Researcher: The starting design is an 81-residue minibinder: MRELDKEFEKFMYVLFKIPPADKSLTRVLLKIMYVMKEAYQRVKKSGDEELIREFIEILRELIEILKEILEEVKRENAEAQ

Its target is the putative ribosomal protein YlxQ from Bacillota: MTVERLISLGQRAGKLASGAFAVKSNLNRGKARLLLIANDTATQSFQELSGLAAARGVPVLYYGSKDDLGRLIGKSPRTALAITDEHMAKGILEAFERGEANRTEQKTWR

Structure prediction before any mutation:
């Protein structure tokens, strides 16, 4: 299962939070298991969310655009998503790592 | 363009996994990540294909260096059991 399918499933299963306030709340309360940050997030939000995740020991995946993240969960553009289910978070990270390995094999010639 | 995004995402992922020794190294690491994010966005916005290719090559080289660091950390942890 791909990263994007797992994100969409997480939304439908109620296993993620979106929006700056909800994401920060879940990080501060220890409920966030994985943070997704859009690659085009504004500088202040990027620094604040990355720093908070680091302080809390929460893994971060820098993934997609704000438009991409919003689209995956059926909403307007989103700066960040917090995955609140540990098994889903692990699955997303494993899918990301698997996708990177497959890409390396496919592009061995530039 | 997707190649640039994917290499940037991989670089940031590997970089964030490197365990800092203390809070000040965490702060340095986060500033490096911020600088790379700004560079990535400027390169992407430029639409300059040659600059984009050069940046991708840089990202790939940095990723390999970071992976070696992570593997060294893993070996050290395994020795400590």
């Amino acid at each position: 299962m791909t990263v994007e399918r797992l994100i969409s499933l997480g939304q439908r299963a109620g296993k993620l939070a979106s929006g700056a306030f909800a994401v920060k709340s879940n990080l501060n309360r220890g409920k966030a298991r994985l943070l997704l940050i859009a690659n085009d997030t504004a500088t202040q939000s990027f620094q604040e969310l990355s720093g908070l995740a680091a302080a809390r020991g929460v893994p971060v995946l820098y993934y997609g655009s704000k438009d991409d993240l919003g689209r995956l969960i059926g909403k307007s553009p989103r700066t960040a998503l917090a995955i609140t289910d540990e098994h889903m978070a692990k699955g997303i990270l494993e899918a990301f790592e698997r996708g990177e390995a497959n890409r390396t094999e496919q592009k061995t010639w530039r | 363009m997707r190649e640039l995004d994917k290499e940037f995402e991989k670089f940031m992922y590997v970089l964030f996994k490197i365990p800092p020794a203390d809070k000040s190294l965490t702060r340095v690491l986060l500033k490096i990540m911020y600088v790379m994010k700004e560079a990535y966005q400027r390169v992407k916005k430029s639409g300059d294909e040659e600059l984009i290719r050069e940046f991708i090559e840089i990202l790939r080289e940095l990723i390999e260096i970071l992976k070696e660091i992570l593997e060294e950390v893993k070996r050290e942890n395994a020795e400590a059991q």

How does the binder sit?

Modeller: All structures and binding effects here are computed, not measured. On the binder's first helix, Met12, Tyr13 and Phe16 cover a surface including target Phe46, Tyr62 and Phe96, while Glu9 hydrogen-bonds to target Asn39. The second helix lies along target Thr43, Phe46, Gln47 and Ser50. Each step modifies the incumbent, the best design so far.

Researcher: Binder Phe16 rests against target Ala53, Ala54, Pro59, Val60 and Tyr62. What does F16E do?

Modeller: It is predicted to diminish binding greatly. No reliable pose emerges, probably because this nonpolar patch cannot compensate for burying a charge.

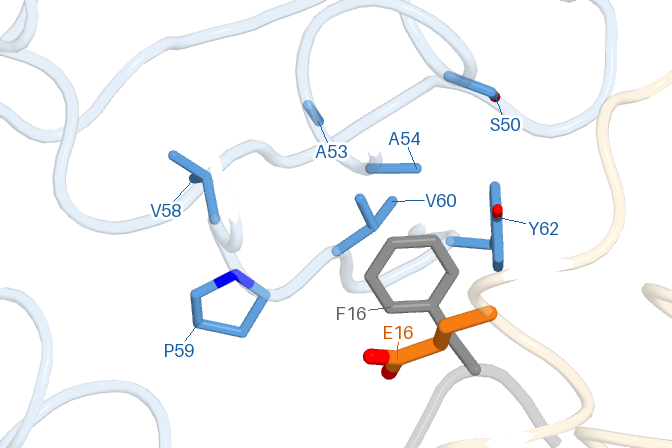
F16E, with the old side chain gray, the new orange, and target residues including Pro59 and Tyr62 blue. Dashes in these pictures mark polar contacts in a single prediction; the text follows the consensus of the predictions, so the two can differ.

Researcher: And F16L, against that same patch?

Modeller: It is a far poorer predicted binder, also without a dependable pose. Leucine is hydrophobic but may lack the ring's reach and flat face.

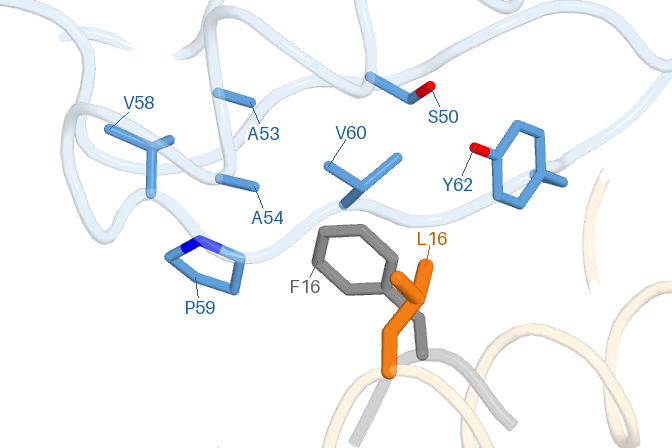
F16L beside target Ala53, Pro59 and Tyr62.

Researcher: On the second helix, Arg27 has no lasting contact, while Lys37 touches target Phe46 and hydrogen-bonds to target Thr41's backbone. What about R27E/K37F?

Modeller: Predicted binding is about unchanged, so the start remains incumbent. Phe37 keeps the Phe46 contact without the hydrogen bond, and gains and losses elsewhere may cancel.

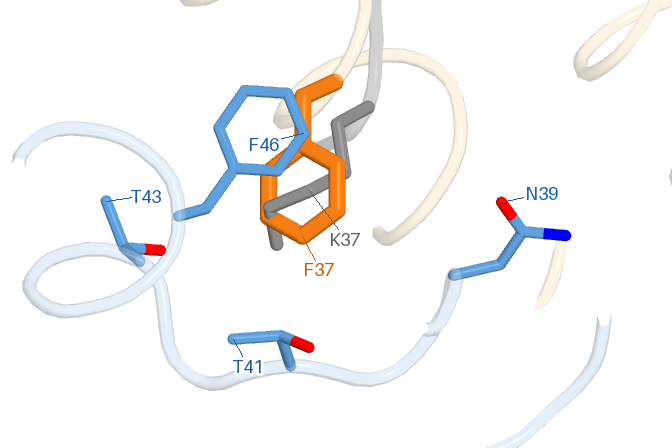
K37F beside target Thr41 and Phe46.

Researcher: On the first helix, Asp5 has no steady partner and Lys6 lies against target Arg103. How does D5S/K6R fare?

Modeller: It is less likely to bind, by the model. Arg6 stays against the similarly charged Arg103, and binder Tyr40 loses target Asn39. Neither change can be singled out.

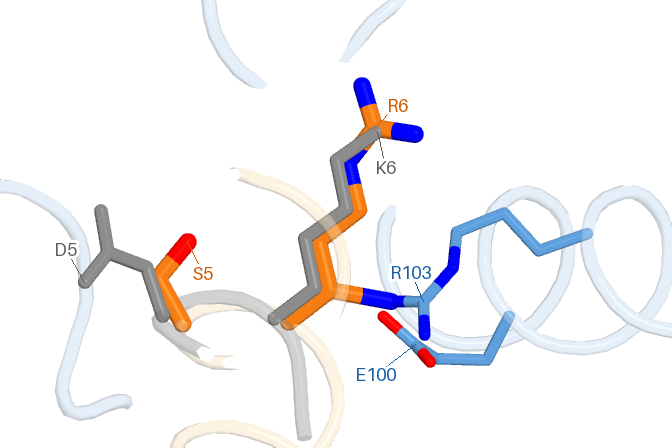
D5S/K6R near target Glu100 and Arg103.

Researcher: Binder Met12 contacts target Phe46 and Tyr62, and binder Lys17 grazes target Glu97. What follows from M12L/K17V?

Modeller: The pair is predicted to diminish binding sharply, leaving no trustworthy pose. Branched leucine might fit the rings less well than flexible methionine, or losing lysine's charge might matter.

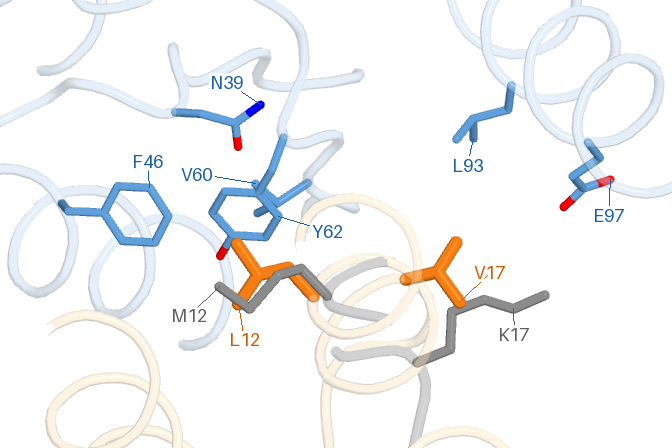
M12L/K17V with target Phe46, Tyr62 and Glu97.

Researcher: Second-helix Met33 also touches target Phe46 and Tyr62, while Lys37 meets target Thr41 and Phe46. What about M33A/K37F?

Modeller: It is a better predicted binder and becomes the incumbent. Phe37 lies against Phe46, which Ala33 only brushes. Binder Leu30 gains target Ala54, while binder Phe16 loses several contacts. Since K37F brings no gain alongside R27E, shrinking residue 33 may help the ring settle.

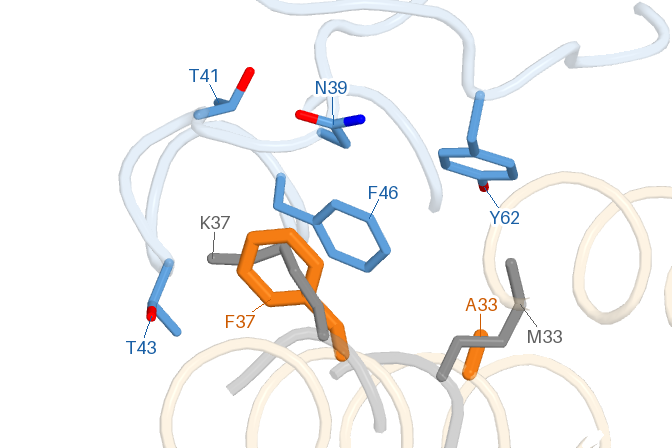
M33A/K37F with target Phe46 and Tyr62.

Researcher: Binder Ala33 now skims target Phe46, and binder Gln41 hydrogen-bonds to target Asn39's backbone. And A33L/Q41Y?

Modeller: That is far less likely to bind, by the model, and cannot be placed confidently. Either larger side chain could crowd the second helix off the target.

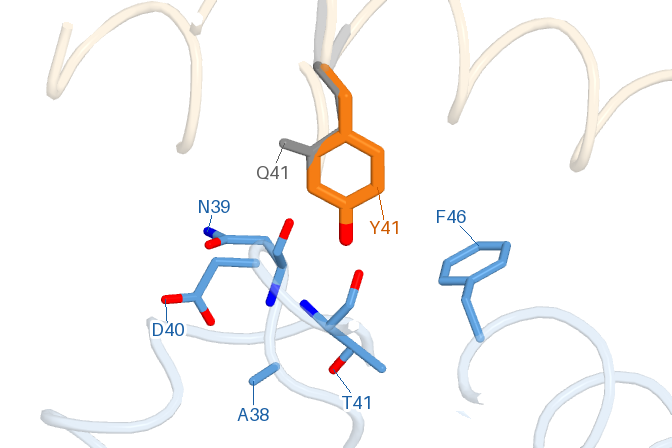
Q41Y overlaid on the earlier pose, near target Asn39 and Asp40.

Researcher: First-helix Arg2 has no lasting contact; second-helix Leu30 covers target Ser50, Gly51 and Ala54. What does R2K/L30I do?

Modeller: It gives a much poorer predicted binder. Lys2 remains unengaged and Ile30 keeps only Ala54. Isoleucine branches nearer the backbone, which may suit this stretch of small residues badly, though the change is not isolated.

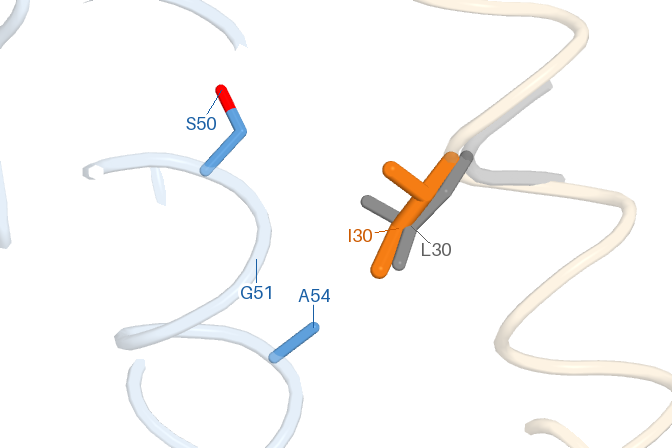
L30I beside target Ser50, Gly51 and Ala54.

Researcher: Binder Met12 and Phe37 share target Phe46, with Met12 also on target Tyr62. How about M12W/F37W?

Modeller: It is predicted to diminish binding severely. No convincing pose forms, perhaps because two tryptophans overfill the space around Phe46.

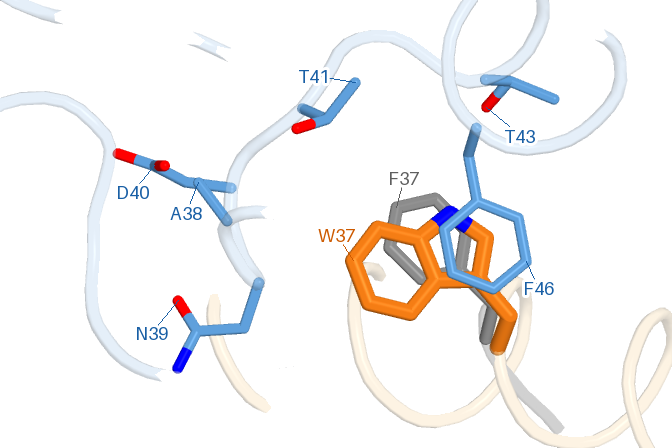
F37W overlaid on the earlier pose, near target Asn39 and Phe46.

Researcher: Binder Lys6 touches target Arg103, and binder Gln41 bonds to target Asn39's backbone. What comes of K6R/Q41N?

Modeller: It is predicted to boost binding, and both changes carry forward. Arg6 lies against Arg103, Asn41 keeps the hydrogen bond, and binder Phe37 gains target Thr41. K6R also appears in a losing pair, so the shorter amide may be what helps, perhaps by drawing the helix closer.

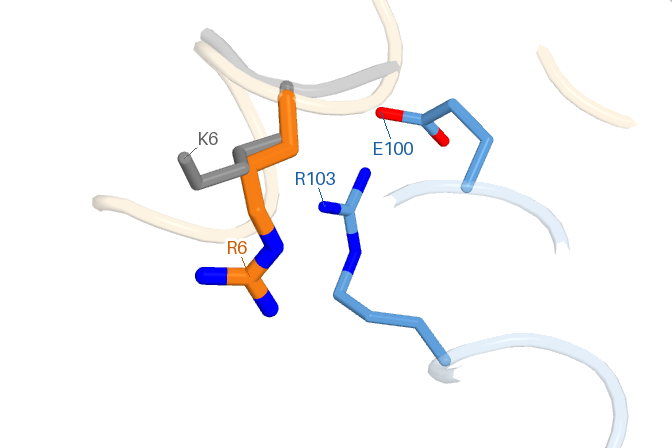
K6R near target Glu100 and Arg103.

Researcher: Second-helix Tyr34 sits against target Thr43 and Gln47. And Y34L?

Modeller: It is more likely to bind, by the model, and is the new incumbent. Leu34 contacts target Phe46 and Gln47, and binder Ala33 closes onto Phe46. Tighter nonpolar packing around that ring plausibly outweighs binder Glu38's lost hydrogen bond to target Thr43.

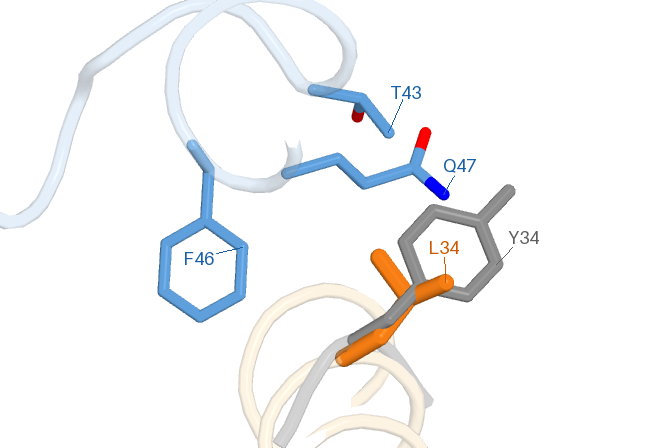
Y34L with target Thr43, Phe46 and Gln47.

Researcher: Binder Glu9 hydrogen-bonds to target Asn39 and Gly64 and touches Tyr63 and Phe96. Asp22, in a binder loop, has no steady partner. What about E9T/D22N?

Modeller: It is about as likely to bind, by the model, so the incumbent stays. Thr9 contacts target Leu61, Tyr62 and Phe96 and bonds to Tyr62's backbone, apparently an even trade.

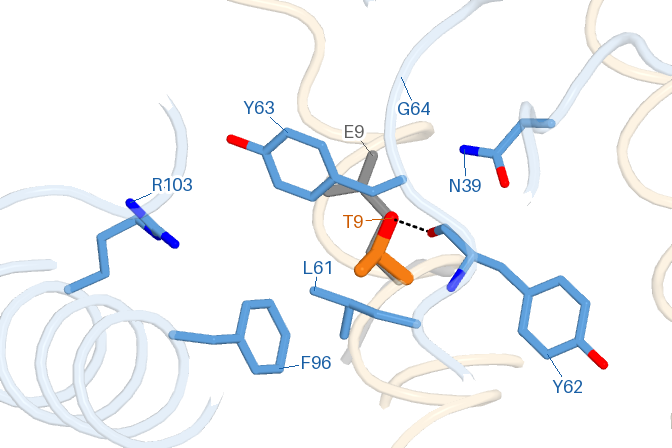
E9T with target Asn39, Tyr62 and Phe96.

Researcher: Neither first-helix Phe11 nor binder loop residue Asp48 steadily touches the target. How does F11A/D48N fare?

Modeller: It is a far poorer predicted binder. The new residues stay unengaged, while binder Arg6 and Phe8 lose target Arg103 and Asn39, respectively. Phe11 might brace the first helix, but direct contacts do not explain the result.

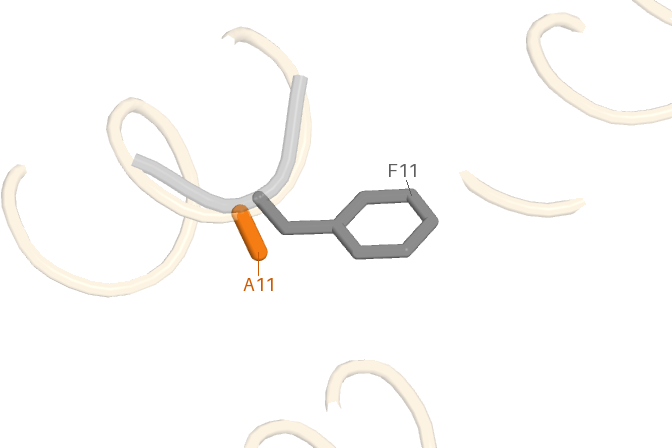
F11A, with no target residue near enough to draw.

Researcher: What about E9T/E57R? Binder Glu9 has its bonds to target Asn39 and Gly64, and third-helix Glu57 has no regular contact.

Modeller: Predicted binding holds roughly level, and neither change is kept. Thr9 again bonds to target Tyr62's backbone and Arg57 finds no partner, suggesting that position 9 accepts either polar arrangement.

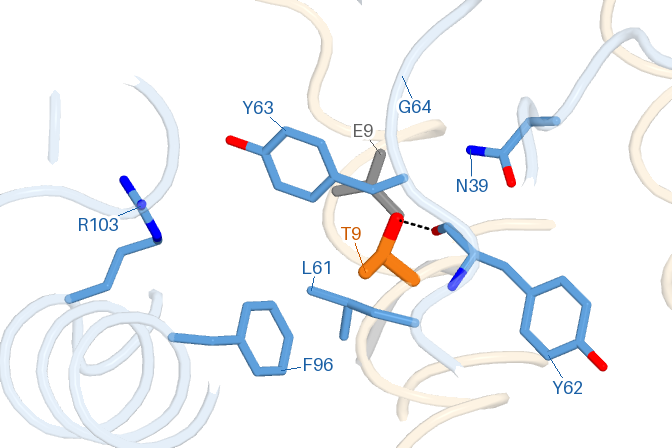
E9T beside target Leu61, Tyr62 and Gly64.

Researcher: In this incumbent, Phe16 rests only on target Tyr62. What does F16E do here?

Modeller: It is predicted to diminish binding greatly. The binder adopts another pose, with Glu16 forming a salt bridge to target Arg5 and hydrogen bonds to Ser8 and Arg12. The ring seems important to the original site even with fewer contacts.

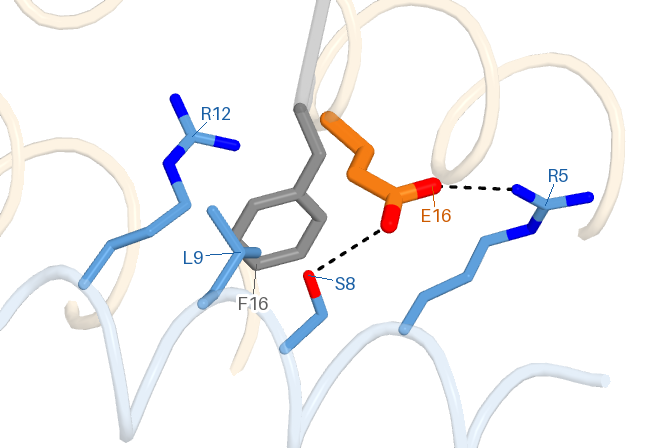
F16E, with the old binder overlaid on the new pose, near target Arg5, Ser8 and Arg12.

Researcher: Second-helix Arg42 and third-helix Phe55 lack stable target contacts. And R42A/F55R?

Modeller: It is much less likely to bind, by the model, with no reliable placement. Interface contacts offer no explanation; swapping an aromatic for a charge might disturb the binder's fold.

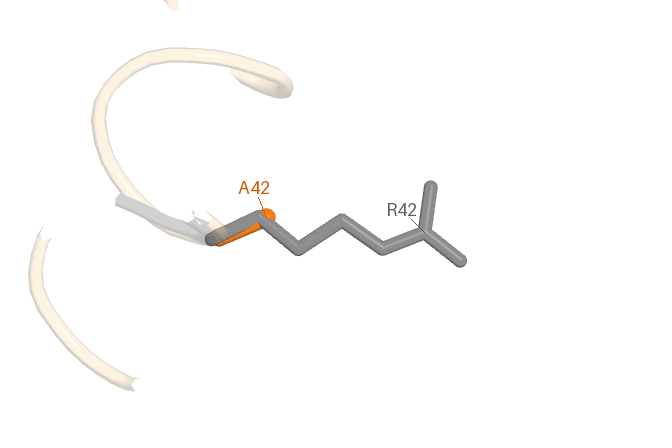
R42A overlaid on the earlier pose, with no target residue nearby.

Researcher: Binder Phe16 touches target Tyr62, while second-helix Leu29 has no steady partner. What about F16E/L29R?

Modeller: It is a much poorer predicted binder. The pose shifts, pairing Glu16 with target Arg5 and putting Arg29 against target Leu9, near positive Arg12. F16E alone behaves similarly, so it probably suffices for the loss.

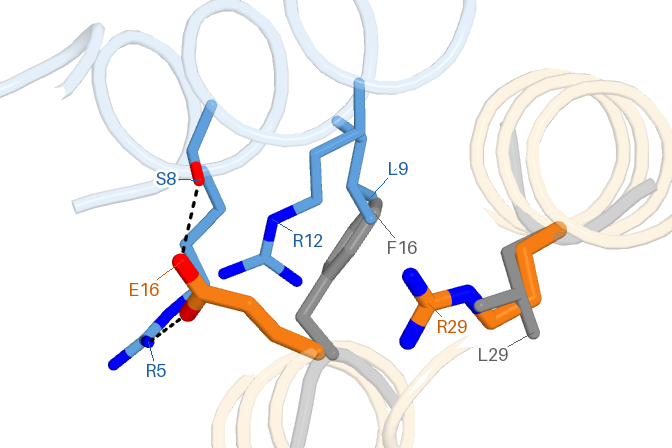
F16E/L29R, with the old binder overlaid on the new pose, near target Arg5, Leu9 and Arg12.

Researcher: And D22N alone, at the binder loop position without lasting contacts?

Modeller: Predicted binding is essentially unchanged, and the incumbent stands. Asn22 is also unengaged, so the charge there probably matters little.

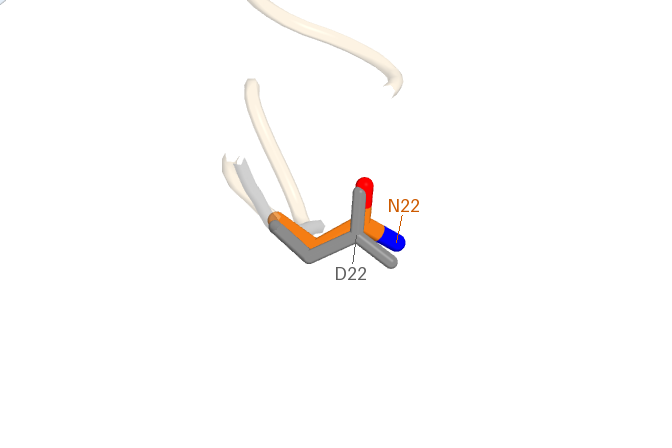
D22N, with no target residue near enough to draw.

Researcher: Which design is best overall?

Modeller: The one carrying K6R/M33A/Y34L/K37F/Q41N, a far better predicted binder than the start, with a confidently modelled interface: MRELDREFEKFMYVLFKIPPADKSLTRVLLKIALVMFEAYNRVKKSGDEELIREFIEILRELIEILKEILEEVKRENAEAQ

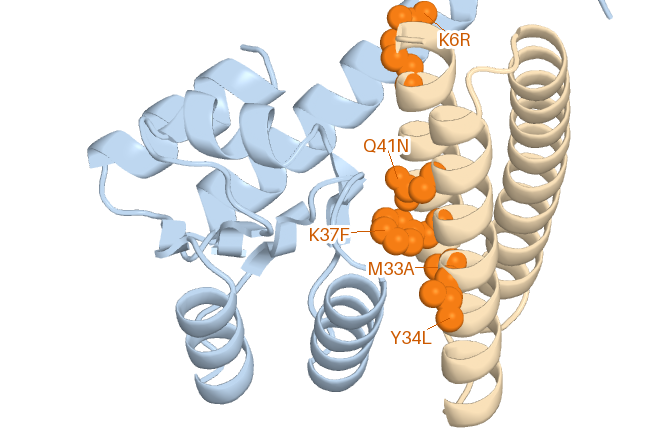
The final complex, with the target pale blue, the binder pale orange and side chains differing from the start as orange spheres.

Researcher: What does this target want from a binder?

Modeller: The predictions favor a closely fitted nonpolar surface over target Phe46 and Tyr62: binder Met12, aromatic Phe16 and Phe37, small Ala33, and Leu34, with Leu30 covering target Ser50 to Ala54. Of these, only positions 16 and 34 have support from single changes. Around that center they favor hydrogen bonds, from binder Asn41 to target Asn39, from binder Tyr13 to target Glu97, and from glutamate or threonine at binder position 9.

They disfavor glutamate or leucine at binder position 16. Paired changes also caution against added bulk at 12 and 37 or 33 and 41, leucine at 12, isoleucine at 30, and removing binder Phe11 or Phe55, which may support the fold behind the interface.